The target is a DUF2493 domain-containing protein from Pseudomonadota.

Target sequence: MTIIVCGGRHFSNYSYLHGFLNCLNIIRPITRIRHGNASGADTYADEWARNLGIPREPCPAHWVRYGKAAGPIRNGDMLSMGDVDLVVAFPGGRGTADMVEQAKAAGVGVILA

Starting nanobody binder, numbered sequentially: QVQLQESGGGLVQAGGSLRLSCAASRSDFILAMMNWYRQPPGMQRELVATIILGDNTNYADSVKGRFTISRDRARNTVYLQMNSLKPEDTGVYYCNAFAVDRRTGALGVYWGQGTQVTVSS

All structures and binding changes described here are computed predictions, not laboratory measurements.

## Variant 1

Introduced into the starting binder, F98W, A106S and L107A are predicted to be a large setback for binding. No reliable pose emerges. In the starting binder's CDR3, F98 rests against target F20, C23, L24 and I27, and L107 against target I27, R28 and I111. Enlarging one hydrophobic side chain while truncating the other may spoil that fit.

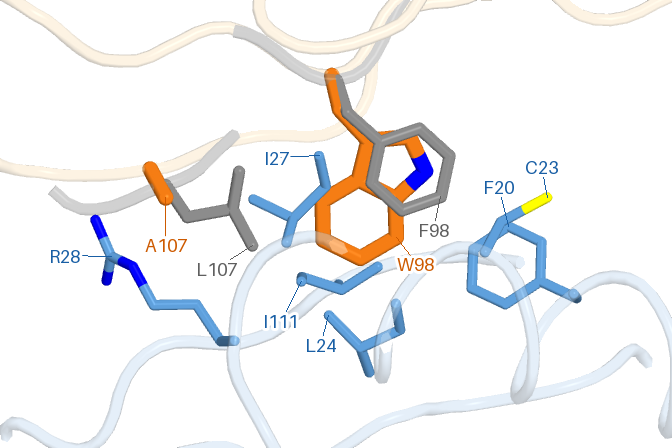
F98W and L107A are overlaid on the earlier pose near target F20, L24, I27 and I111, with old side chains gray, new ones orange and target residues blue. Only one of the repeated predictions is pictured each time, with dashes for its possible hydrogen bonds; the text counts only contacts that most of the models share.

## Variant 2

The M33Q, N35T, A106P variant should bind far less tightly than the starting design. Its placement is uncertain. Binder M33, in CDR1, originally covers target C23, I26 and I27, a nonpolar surface that may suit glutamine poorly. Binder N35 and A106 only graze the target, although proline could also distort CDR3.

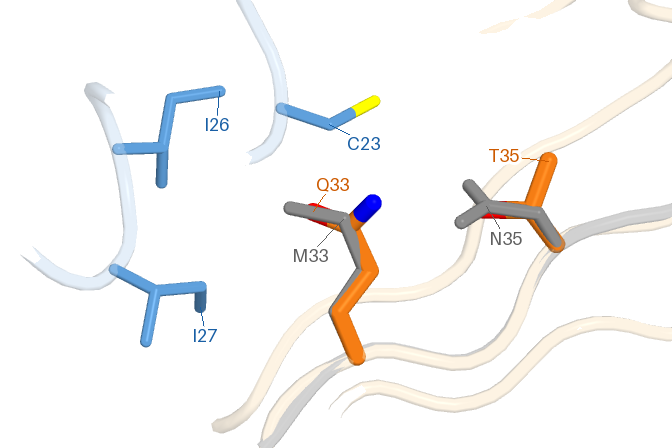
M33Q and N35T are overlaid on the earlier pose near target C23, I26 and I27.

## Variant 3

With F98L and L107I, engagement with the target likely fades sharply. Both edits keep hydrophobic CDR3 side chains where the originals meet target I27 and its neighbors, yet the binder finds no dependable position. The contacts do not explain why.

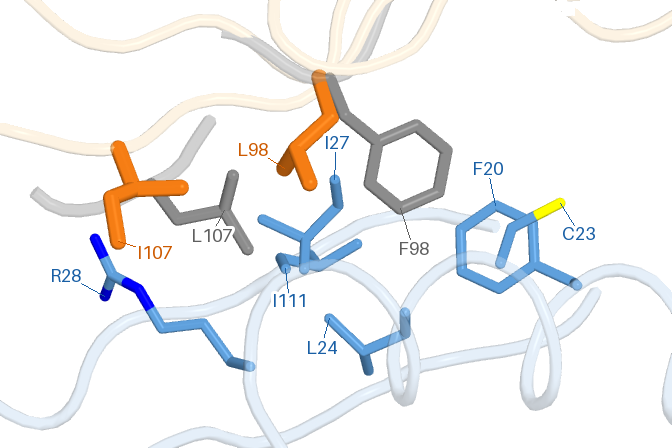
F98L and L107I are overlaid on the earlier pose near target F20, L24, I27 and I111.

## Variant 4

In the computational screen, L31R with F98L is predicted to weaken binding greatly. The pose is again unresolved. Binder L31, in CDR1, has no stable target contact to lose. Removing the ring at binder position 98 may leave its hydrophobic site underfilled in this background, but that edit is not isolated.

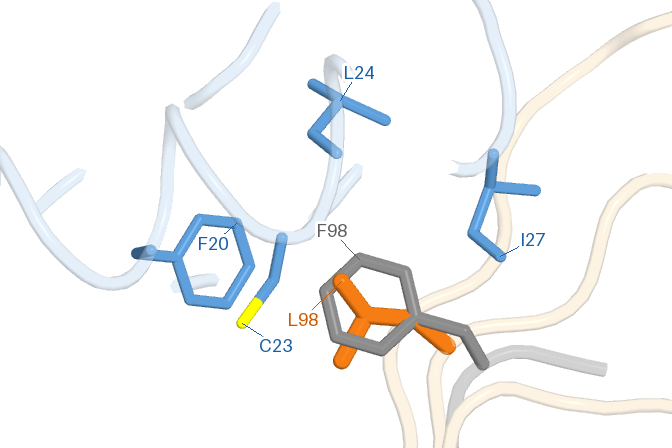
F98L is overlaid on the earlier pose near target F20, C23, L24 and I27.

## Variant 5

Together, M33F, F98M, L107S and V109I are a major predicted setback for binding. No trustworthy pose results. All four alter hydrophobic contacts, including those of binder V109 with target F20 and I111. Serine at binder position 107 offers little nonpolar surface to target I27 and I111, which may contribute.

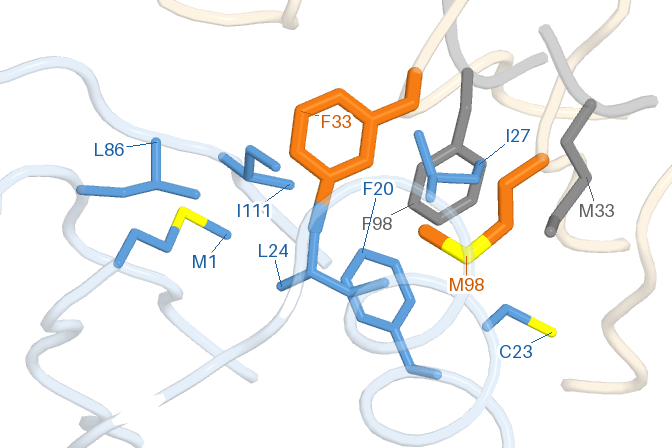
F98M and M33F are shown with target F20, C23, L24 and I27.

## Variant 6

The A32I, F98Y, A106Y, L107N variant should bind much more weakly than the starting design. It cannot be placed with confidence. Binder A32 and L107 both originally touch target I27, so the edits add bulk at one contact and a polar amide at another. Either could disturb the packing.

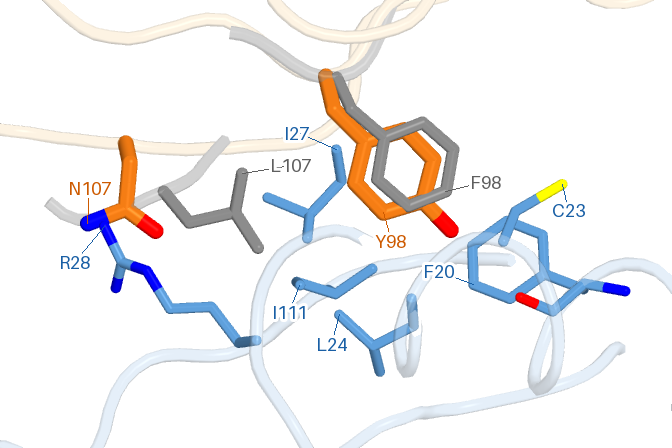
F98Y and L107N are overlaid on the earlier pose near target F20, L24, I27 and R28.

## Variant 7

With F98P and V109N, target engagement likely drops steeply. The modelled pose is unreliable. Both original CDR3 side chains lie against target F20. Proline removes a ring and constrains the backbone, while asparagine is polar, so the pair plausibly strips that residue of hydrophobic cover.

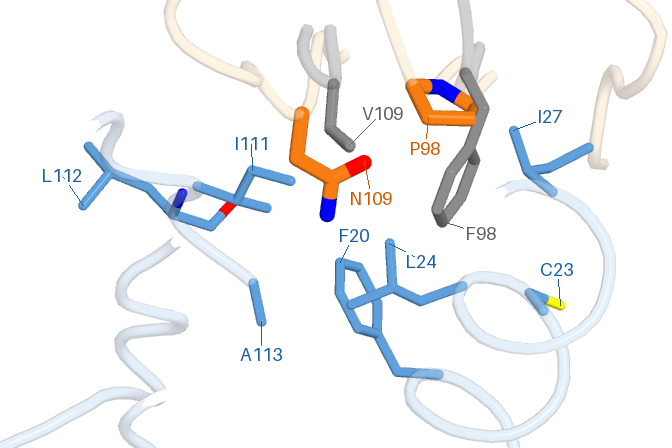
F98P and V109N are overlaid on the earlier pose near target F20, L24 and I111.

## Variant 8

The screen predicts that A32W, M33F, F98Y and L107Y weaken binding. The binder adopts a different pose. Its W32 spreads across target F20, C23, L24, I27 and I111, while its Y98 retains only target C23 and I27, and its F33 only I27. Binder Y107 moves to target N22, C23 and I26. The added aromatic bulk seems too much for the original arrangement, and the starting design remains the best so far.

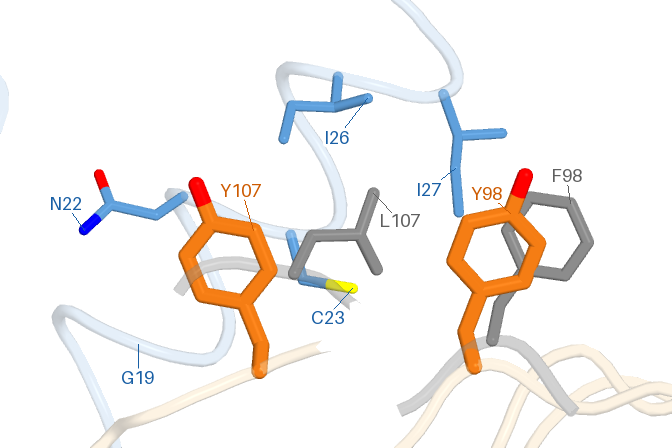
L107Y and F98Y are shown near target N22, C23, I26 and I27, with the old binder overlaid on the new pose.

## Variant 9

Introduced together, A32G, G105A, A106E and L107I are expected to set binding back severely. No pose is well supported. A32G removes a methyl group beside target I27, and the other edits alter the CDR3 stretch facing target R28. Binder G105 makes a backbone hydrogen bond to that arginine, possibly helped by glycine's flexibility.

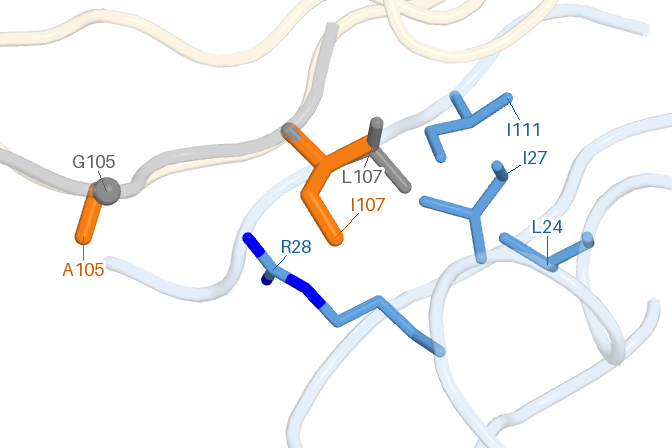
L107I and G105A are overlaid on the earlier pose near target L24, I27, R28 and I111.

## Variant 10

The I52Y, F98L, V100E variant should bind more tightly than the starting design. In CDR2, binder Y52 reaches target G19 and C23, whereas I52 had no lasting contact. Target glycine, lacking a side chain, plausibly leaves room for the ring. Binder V100 only brushed target R28, but E100 forms a salt bridge with it and touches target I27. Binder L98 keeps target F20, C23 and L24 and releases I27.

The pose shifts: binder M33 trades target I26 and I27 for Y16 and F20, and framework Y37 now hydrogen-bonds to target Y16 instead of packing against it. F98L also appears in variants 3 and 4, so its value may depend on its partners. All three edits are carried forward.

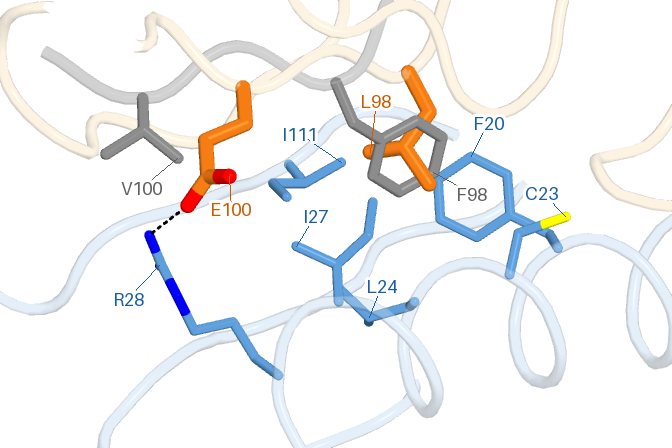
F98L and V100E are shown with target F20, C23, L24, I27 and R28.

## Variant 11

With A32L, M33I, N35L and L53W, engagement likely falls far below that of the best design so far. The pose becomes uncertain. Binder M33 now lies against target Y16, F20 and C23, and binder L53 against target C23 and I26. A branched isoleucine and a bulky tryptophan may fit these neighboring sites poorly.

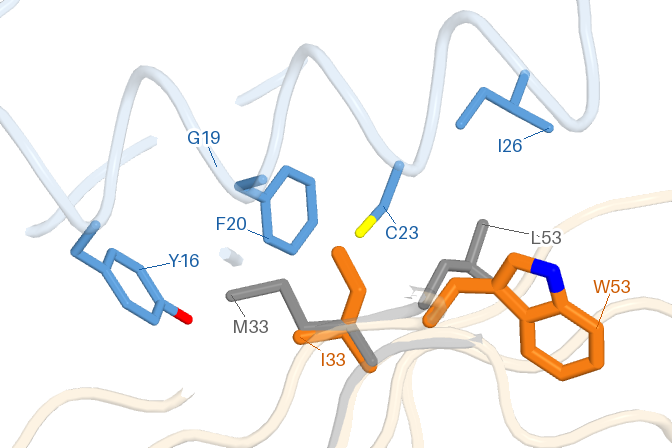
M33I and L53W are overlaid on the earlier pose near target Y16, F20, C23 and I26.

## Variant 12

In the screen, M33T, Y52N, L53I and L98Y are predicted to weaken binding substantially. No credible pose remains. All four original binder residues touch target C23. Threonine and asparagine are shorter and more polar than the side chains they replace, and probably cover this helical surface less well.

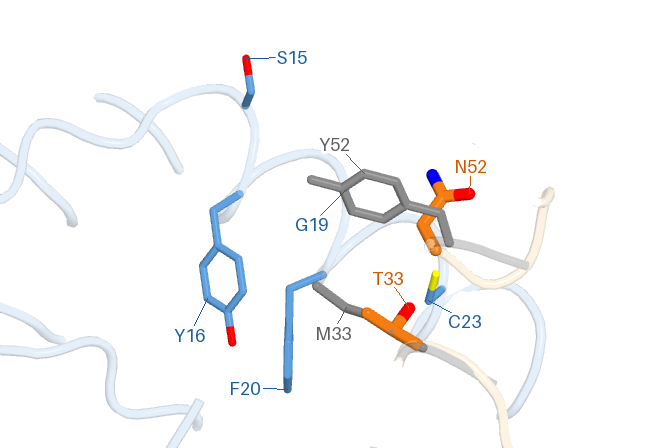
Y52N and M33T are overlaid on the earlier pose near target Y16, G19, F20 and C23.

## Variant 13

Introduced into the best design so far, L53I and L107I are a predicted improvement for binding. Their partners are unchanged: binder I53 meets target C23 and I26, and binder I107 meets target L24, I27, R28 and I111. The contacts therefore do not explain the gain, though altered branching might refine the fit. Both edits, each seen earlier in weaker combinations, are retained.

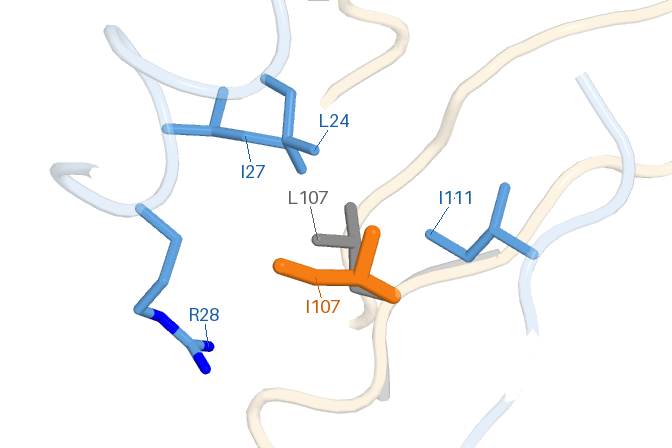
L107I is shown with target L24, I27, R28 and I111.

## Variant 14

The I30F, L31R, M34S, D55G variant should bind more tightly than the best design so far. In CDR1, binder F30 packs against target I27, which I30 scarcely reached. Binder positions 31, 34 and 55 make no persistent target contact before or after. The larger hydrophobic side chain is a plausible cause, but indirect effects of the other edits cannot be excluded. All four are kept.

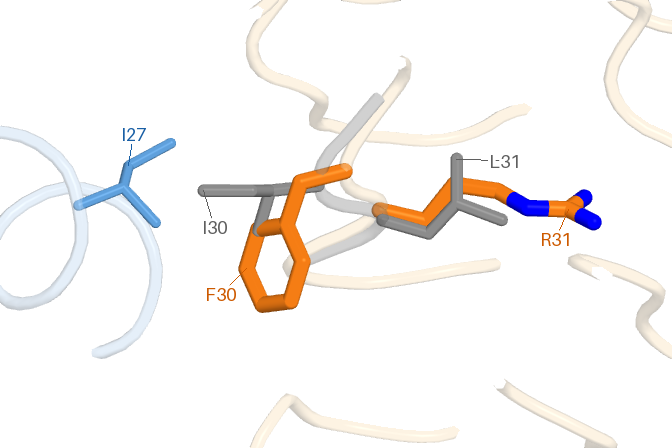
I30F and L31R are shown with target I27.

## Variant 15

With Y52M, L98W, G105L and V109P, target engagement likely declines markedly. The pose shifts, and binder M52 touches target I26 instead of G19 and C23. Binder W98 adds target I27, but binder F30 and A32 lose it. Binder L105 lacks the backbone hydrogen bond to target R28, and binder P109 keeps target F20 but not I111. These losses appear to outweigh the added packing.

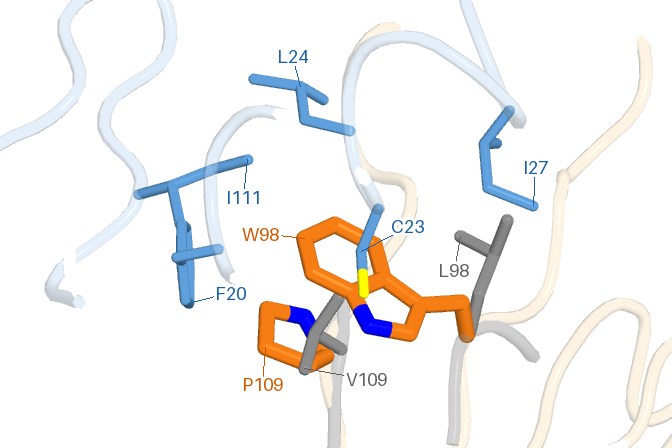
L98W and V109P are shown near target F20, L24, I27 and I111, with the old binder overlaid on the new pose.

## Variant 16

The screen predicts that Y52H, L98F and G105S weaken binding greatly. Binder S105 preserves the hydrogen bond to target R28, yet the pose shifts much as in variant 15. Binder H52 moves to target I26, and binder F98 gains target I27 while F30 loses it. Binder M33 returns from target Y16 and F20 to I26 and I27. Both variants suggest that Y52 and L98 help hold the favored pose, although neither separates their effects.

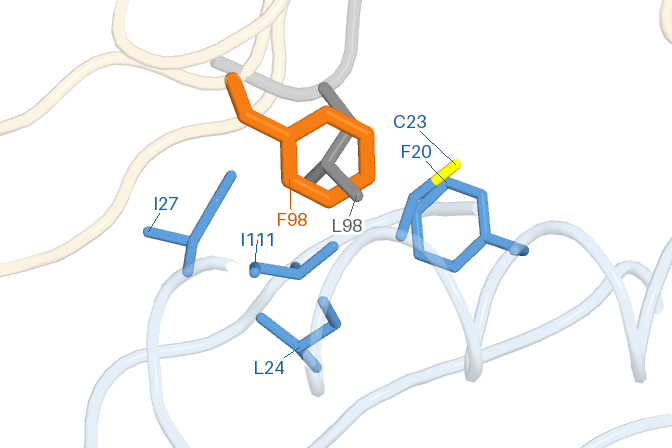
L98F is shown with target F20, C23, L24, I27 and I111.

## Final design and target preferences

Variant 14 is the best overall, with a confidently modelled interface and far stronger predicted binding than the start. It carries I30F, L31R, M34S, I52Y, L53I, D55G, F98L, V100E and L107I.

Final sequence: QVQLQESGGGLVQAGGSLRLSCAASRSDFFRAMSNWYRQPPGMQRELVATIYIGGNTNYADSVKGRFTISRDRARNTVYLQMNSLKPEDTGVYYCNALAEDRRTGAIGVYWGQGTQVTVSS

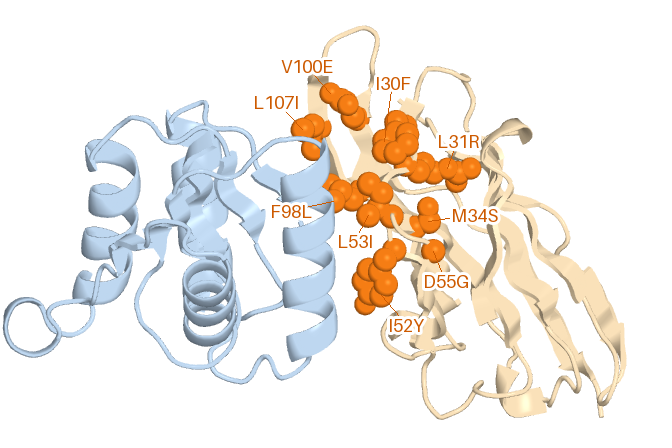
The final complex shows the target in pale blue, the binder in pale orange and side chains that differ from the start as orange spheres.

The predictions favor hydrophobic cover of the target's helical surface from Y16 to I27. Binder M33, I53 and L98 supply aliphatic side chains around target C23, and binder Y52 lays a ring over target G19. Binder F30 and the small A32 meet target I27, while framework L47 meets target Y16. In CDR3, I107 and V109 extend the cover to target L24, F20 and I111. Target R28 offers a polar anchor, served by an acidic side chain at binder position 100 and the backbone at 105.

The predictions disfavor combinations that put small or polar residues at binder positions 33, 107 or 109, crowd the interface with aromatics, or replace Y52 while enlarging L98. Because every variant combines edits, these preferences apply to sets of residues, and even conservative changes depend on their neighbors.